The surface this 91-residue minibinder covers has a hydrophobic patch of methionine and tyrosine side chains, along with positively charged lysine and arginine. It belongs to a bacterial zinc finger/thioredoxin putative domain-containing protein. All complexes here are computer models, and the binding outcomes are predicted from them, not measured.

Target: MSDVAVGKEVLSQCSKCKLALAHLIVSMKSDSAIGKVKCKTCQSIHAYKDPSKSKSRQLRTSKISSKRPEQSISDIWLEAVNKSQTKSRPYAMNTHFMVGDILDHPQFGPGVVERLIDSNKIEVIFRHQIKTLMHNKK

Starting binder: SKLSDEDLLDILEEIGDLIEENGGAETQETKDIKDAFKGVAESGSKEAIKDAYLVLVSYGYIDEDEADVDEFAAFINSDKAKAIVAAIAKN

Predicted structure:
């Protein structure tokens, strides 16, 4: 019988670490269903997540960027970041960004605003991809 | 390839976990998400659902190529989404 009980170790996706890591089972939903787990690496407590189910998010994030020549986007990004004299600002939808601003996105990392779209969107060059994000909301 | 309803549900459950894990401490990201989903739960309007979709796209939870606003709206209006939408809006 598989050993699934409080105090036992299980592999789970960690939402904070973004990796499949060893966790300690903290609670059970039922005799065979794991409830909450504690990441042995970052000590965060969260719901058990099957690593095969959770990996689709990482694949989803990288798939389009990998089809283009990655070096050409990275080269453009690196040049833009190196030439910028402005301090980076955290990305938030309520922040007003302008062309040339460097933003720190919580998921995509540092990016440079290449152009404005309408009054509420920006096109941002990140290291491996270009994204359109909302800004200047409210 | 396109995200299934199960994929979308998983994404919302991860967001709910992130909100709870912070001990209810509000970041600008969790505030924006909660506000958008509060609008969805209160009105259910196309505008509220579109706003929630754009919030998730902007924070990187959904890629436009994997799910468009119509597919997201269909999921949000389904019975599968009801509990998790309410949970996110409540926190």
């Amino acid at each position: 019988m598989s050993d699934v009980a409080v105090g036992k170790e299980v592999l789970s996706q960690c939402s904070k670490c973004k990796l499949a890591l060893a966790h300690l089972i903290v609670s059970m939903k039922s005799d065979s269903a794991i409830g909450k787990v504690k990441c042995k690496t970052c000590q965060s407590i969260h719901a058990y997540k099957d690593p095969s189910k959770s990996k689709s998010r990482q694949l989803r994030t990288s798939k389009i960027s990998s089809k283009r020549p990655e070096q050409s986007i990275s080269d453009i990004w690196l040049e833009a970041v190196n030439k910028s004299q402005t301090k980076s600002r955290p990305y938030a939808m309520n922040t007003h960004f302008m062309v040339g601003d460097i933003l720190d996105h919580p998921q995509f990392g540092p990016g440079v605003v290449e152009r404005l779209i309408d009054s509420n969107k920006i096109e941002v060059i990140f290291r491996h991809q270009i994204k359109t994000l909302m800004h200047n909301k409210k | 390839s396109k995200l299934s309803d199960e994929d979308l549900l998983d994404i919302l459950e991860e967001i709910g976990d992130l909100i709870e894990e912070n001990g209810g401490a509000e970041t600008q990201e969790t505030k924006d998400i909660k506000d958008a989903f509060k609008g969805v739960a209160e009105s259910g309007s196309k505008e509220a659902i579109k706003d929630a979709y754009l919030v998730l796209v902007s924070y990187g939870y959904i890629d436009e190529d994997e799910a468009d606003v119509d597919e997201f709206a269909a999921f949000i209006n389904s019975d599968k989404a009801k509990a998790i939408v309410a949970a996110i809006a409540k926190n």

On the binder's third helix, L54, V55, S58 and Y59 cover target Y91, M93 and M134, while binder D51 pairs with target K137. Acidic residues on its first helix form salt bridges with target K36, K49 and K53. Each variant makes substitutions in the best binder so far, the parent, and replaces it only if predicted to bind better.

Q: Binder I11, in helix 1, has no steady target contact. Is I11V likely to harm binding?

A: No, it is likely neutral. The pose shifts, but the smaller valine also finds no lasting partner.

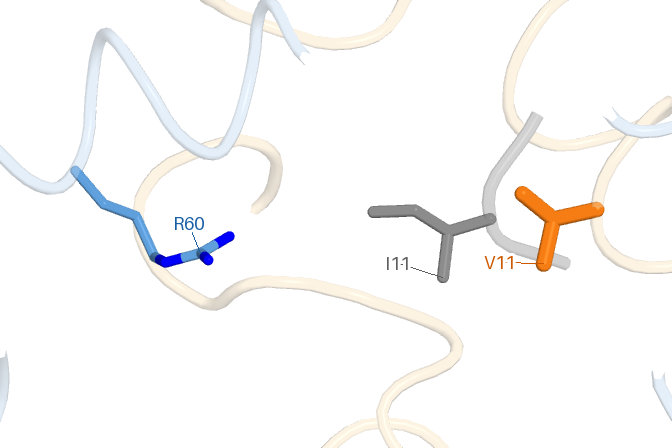
I11V beside target R60, with the old side chain gray, the new one orange and target residues blue. These views use one predicted model apiece and draw its polar contacts as dashes; some don't hold up in repeat predictions, and the text doesn't count them.

Q: Binder D17 in helix 1 pairs with target K49, and binder V55 rests on target M93. After D17E+V55I, is binding more or less avid?

A: Less avid, the model suggests, with no reliable pose. Either larger side chain might fit poorly, but their effects cannot be separated.

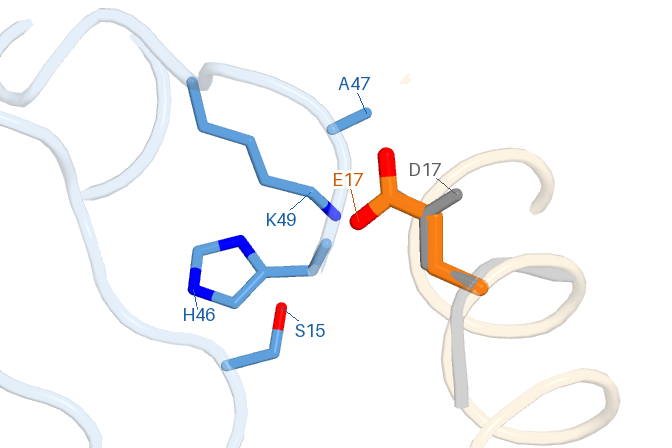
D17E laid onto the parent's pose, with target S15, H46, A47 and K49.

Q: Binder loop residue G60 grazes target H105, Q107 and F108. Where does G60Y land relative to the parent?

A: Below it in predicted binding, and its placement is uncertain. The ring may lack room, or the loop may need glycine's flexibility.

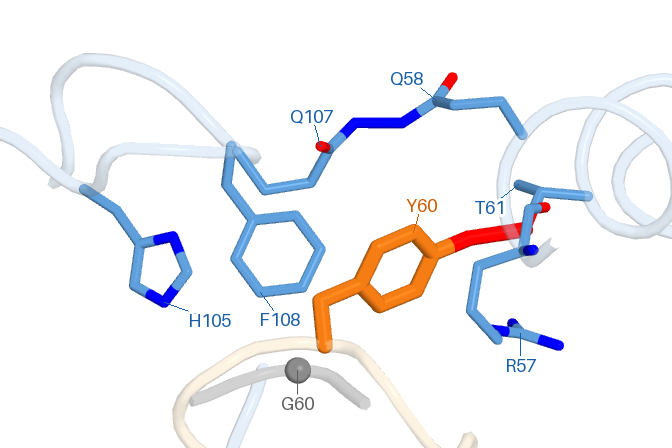
G60Y with target residues including H105, Q107 and F108.

Q: Binder loop residue Y61 has no consistent target partner. Is Y61D worth making?

A: Not for binding; no change is expected. The aspartate brushes target K18 and binder D17 settles against target A47, apparently adding little.

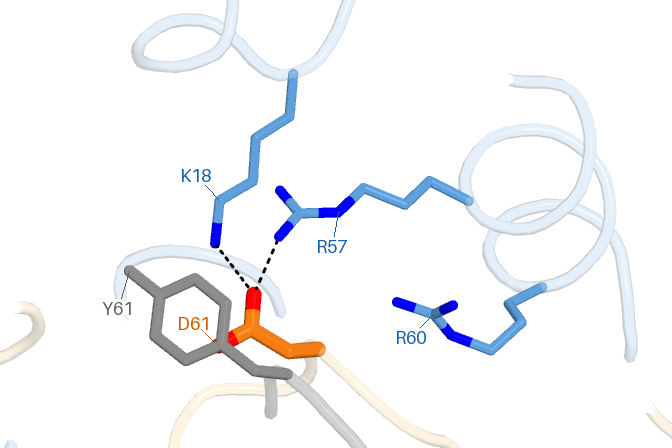
Y61D with target K18, R57 and R60.

Q: Binder loop residue E66 lies against target R60 in a salt bridge. Should E66S be avoided?

A: Not necessarily; it is predicted to be neutral. Serine loses the contact, suggesting that this charge pair contributes little.

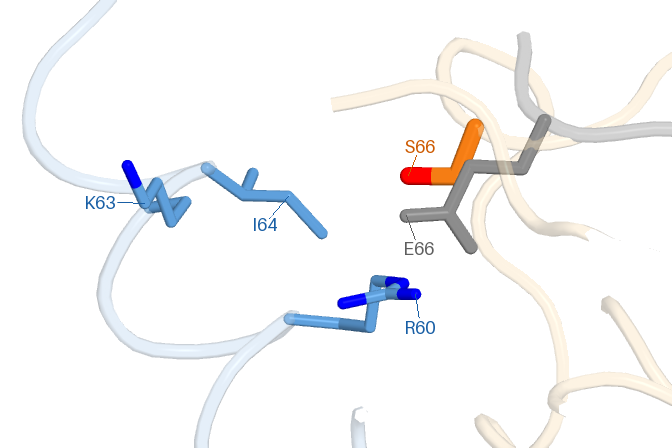
E66S with target R60, K63 and I64.

Q: Binder D10, in helix 1, forms a salt bridge with target K53. Is D10M likely to harm binding?

A: No, it is likely neutral. Methionine lies against target K53 and S54, and binder D7 pairs with target K55, perhaps offsetting the lost bridge.

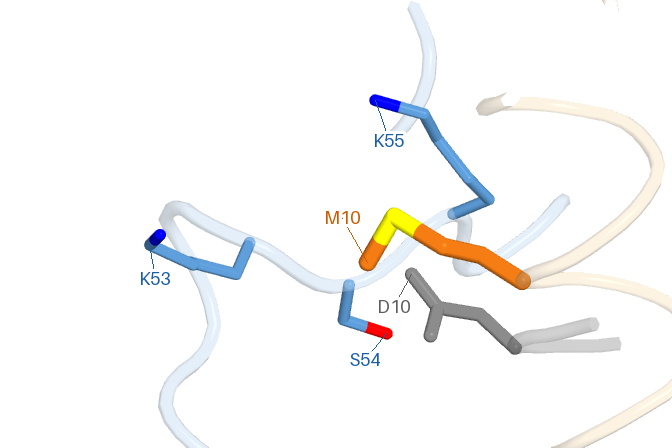
D10M with target K53, S54 and K55.

Q: Binder E13 in helix 1 skims target K49, and binder E29 in helix 2 skims target P106. After E13H+E29V, is binding more or less avid?

A: More avid, by prediction, and this variant becomes the parent. Neither new residue holds a target contact, but the pose shifts and binder Y59 gains a hydrogen bond to the backbone of target M93. The benefit may be indirect, and this variant alone cannot assign it to either substitution.

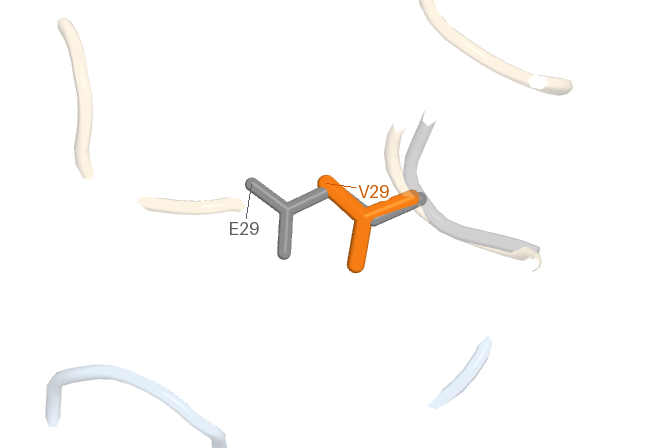
E29V, with the old binder laid onto the new pose.

Q: Binder D32, in helix 2, lightly touches target M93. Where does D32E land relative to the parent?

A: Below it in the prediction, without a dependable pose. The charge is unchanged, so the extra length may be the difficulty beside this hydrophobic patch.

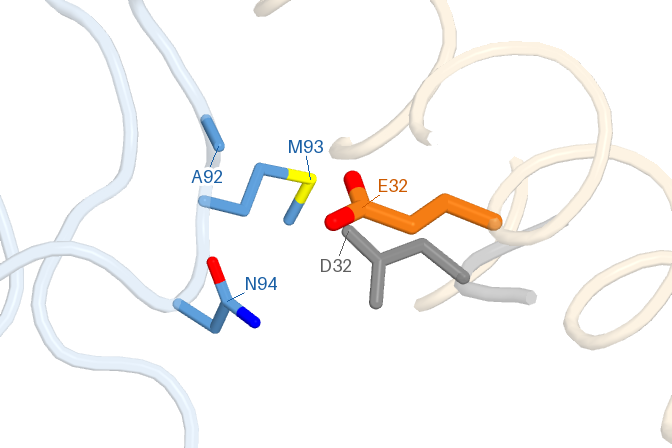
D32E with target A92, M93 and N94.

Q: Binder S58 nestles against target Y91, M93 and L133. Its backbone hydrogen-bonds to target H105, and its hydroxyl to the backbone of target M134. Is S58H worth making?

A: Probably not; binding is predicted to fall sharply. No convincing pose emerges. Histidine is probably too large for this site and cannot reproduce the hydroxyl's bond.

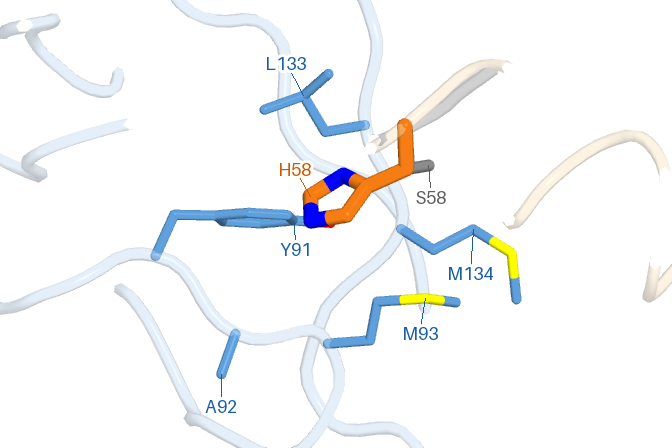
S58H laid onto the parent's pose, with target Y91, M93, L133 and M134.

Q: In the present parent, binder E66 has no stable target contact. Should E66T be avoided?

A: Not necessarily; computed binding is about the same. The pose moves, and threonine, like serine earlier, stays unengaged.

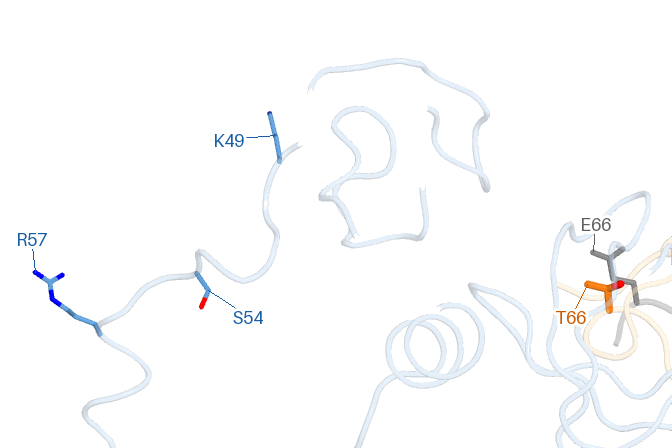
E66T with target K49, S54 and R57.

Q: Binder V29 makes no lasting target contact. Is the reversion V29E likely to harm binding?

A: Yes, it is predicted to be harmful. In a shifted pose, the glutamate pairs with target K18, binder E66 pairs with target R60, and binder Y61 meets target R57. However, binder Y59 loses its bond to the backbone of target M93. Valine therefore seems to contribute to the earlier gain, perhaps through how the binder sits.

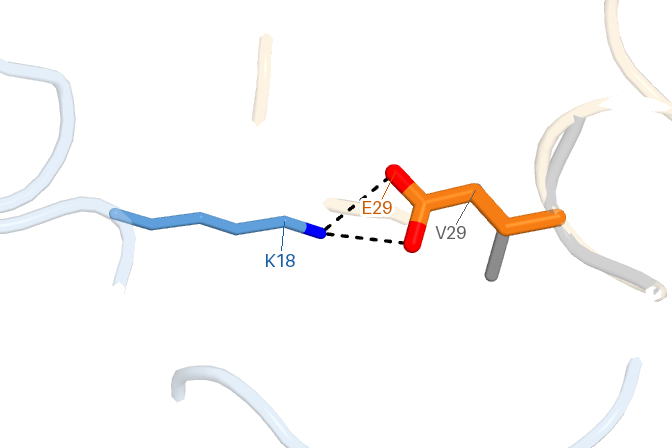
V29E near target K18, with the old binder laid onto the new pose.

Q: Binder loop residue D63 just reaches target K131. After D63L, is binding more or less avid?

A: Less avid, the model suggests. The binder moves, leucine leans on target F108, and binder Q28 packs against and hydrogen-bonds to target N94. These additions may not repay the loss of a negative charge near the lysine.

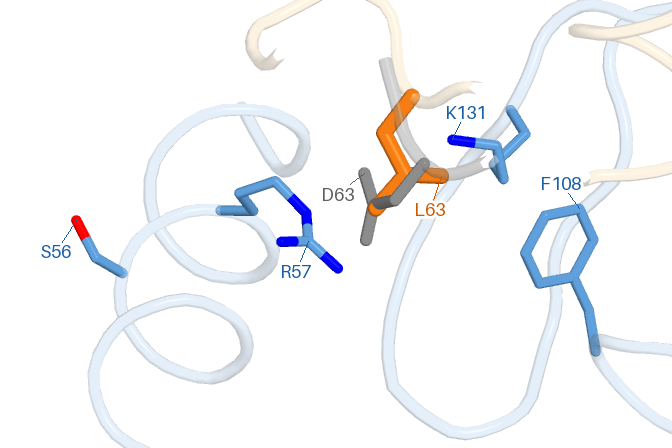
D63L with target S56, R57, F108 and K131.

Q: Binder L54, in helix 3, rests on target M134. Where does L54W land relative to the parent?

A: Above it in predicted binding, so it becomes the parent. Tryptophan keeps target M134 and also reaches target K121 and T132. Its broad ring probably covers these strands better, even though the pose shifts and binder Y59 loses its bond to the backbone of target M93.

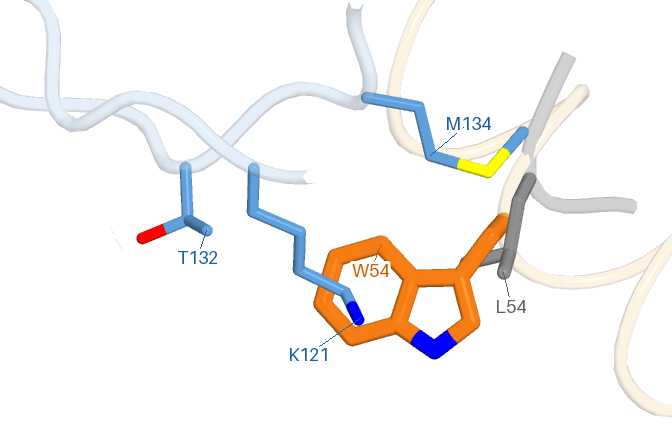
L54W with target K121, T132 and M134.

Q: Binder S58 and Y59 both contact target Y91 and M93, and the serine also touches target L133 and hydrogen-bonds to target H105 and M134. Is S58V+Y59I worth making?

A: Probably not; a large loss of binding is predicted, with no trustworthy pose. The missing serine hydroxyl, the missing ring or the added branching could each be responsible.

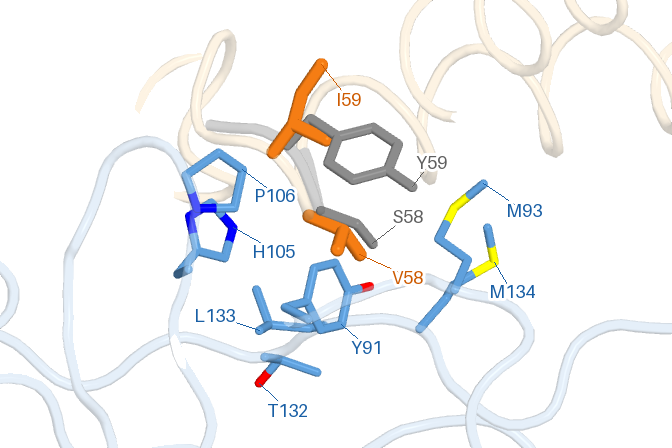
S58V+Y59I laid onto the parent's pose, with target residues including Y91, M93, H105 and M134.

Q: Binder S58 has those same contacts, and threonine also carries a hydroxyl. Should S58T be avoided?

A: Yes, predicted binding drops steeply. Threonine retains the packing partners and hydrogen bonds, so the contacts do not explain the loss. The pose shifts, perhaps because even an extra methyl group strains the fit.

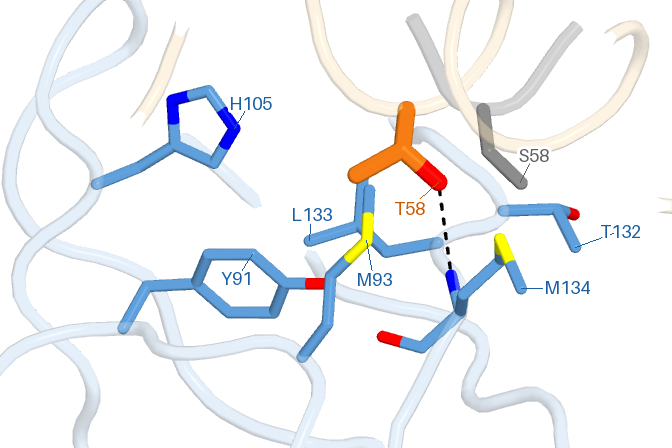
S58T with target Y91, M93, H105, T132, L133 and M134.

Q: Binder Y59, in helix 3, lies against target Y91 and M93. Is Y59W likely to harm binding?

A: No, it is predicted to help, and the variant becomes the parent. In an adjusted pose, tryptophan keeps target Y91, trades target M93 for A92 and P106, and makes a backbone hydrogen bond to target Q107. The larger ring may span these target loops better.

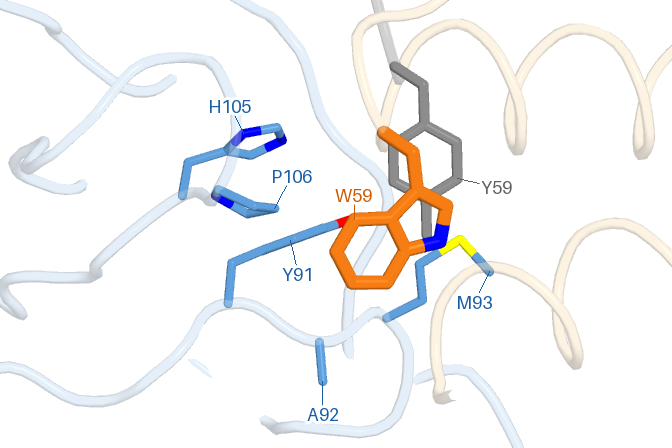
Y59W with target Y91, A92, M93, H105 and P106.

Q: Neither binder K2, in the N-terminal loop, nor binder V29 steadily touches the target. After K2F+V29E, is binding more or less avid?

A: Less avid, by prediction. Phenylalanine finds no regular partner, and glutamate only grazes target P106. The earlier reversion makes V29E the likelier cause.

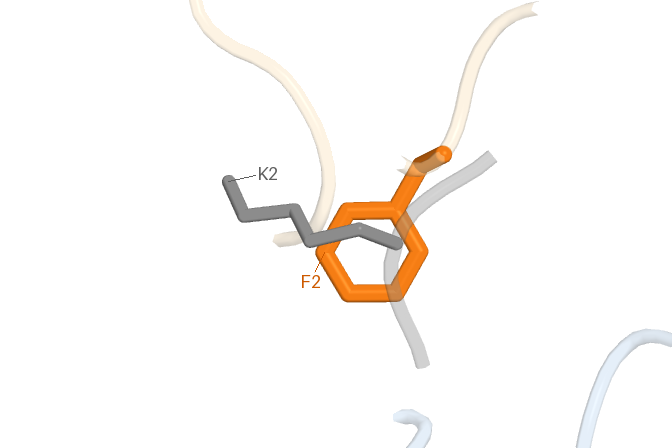
K2F, with the old binder laid onto the new pose.

Q: Binder K2 still lacks a steady target partner. Where does K2F alone land relative to the parent?

A: On par in predicted binding, so the parent stays. Phenylalanine rests on target K49 without evident benefit, and this neutral result points to V29E as the source of the preceding loss.

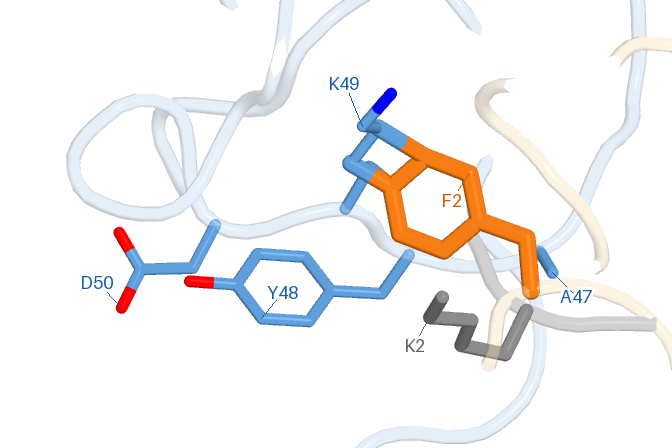
K2F near target A47, Y48, K49 and D50, with the old binder laid onto the new pose.

The best design is E13H+E29V+L54W+Y59W. It is predicted to bind far better than the starting binder, and its interface is modelled with confidence.

Final binder: SKLSDEDLLDILHEIGDLIEENGGAETQVTKDIKDAFKGVAESGSKEAIKDAYWVLVSWGYIDEDEADVDEFAAFINSDKAKAIVAAIAKN

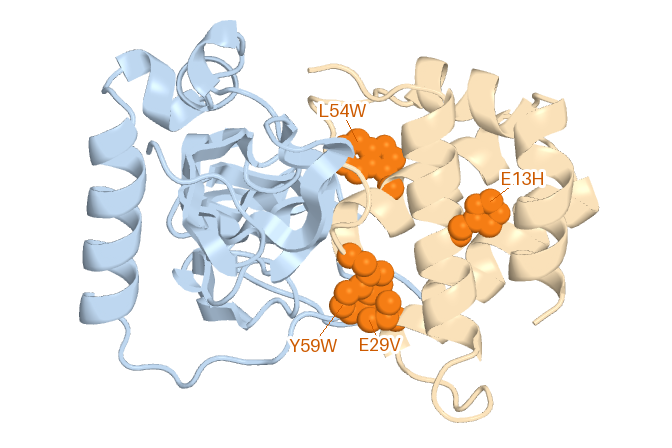
The final complex, with the target pale blue, the binder pale orange and side chains that differ from the start as orange spheres.

The predictions favor an interface carried by binder helix 3, with a small serine set between large aromatic side chains. Binder S58 fits against target Y91, M93 and L133 and hydrogen-bonds to target H105 and M134. Binder W54 covers target K121, T132 and M134, while binder W59 covers target Y91, A92 and P106. In support, binder V55 and D32 rest on target M93, and binder D51 and D63 form salt bridges with target K137 and K131, respectively.

On the binder, the predictions argue most strongly against enlarging S58. They also favor valine over glutamate at 29, aspartate over glutamate at 32, glycine over tyrosine at 60 and aspartate over leucine at 63. The salt bridges from binder positions 10 and 66 appear dispensable, so the modelled target rewards broad aromatic packing around a snug serine more than it rewards those outlying charge pairs.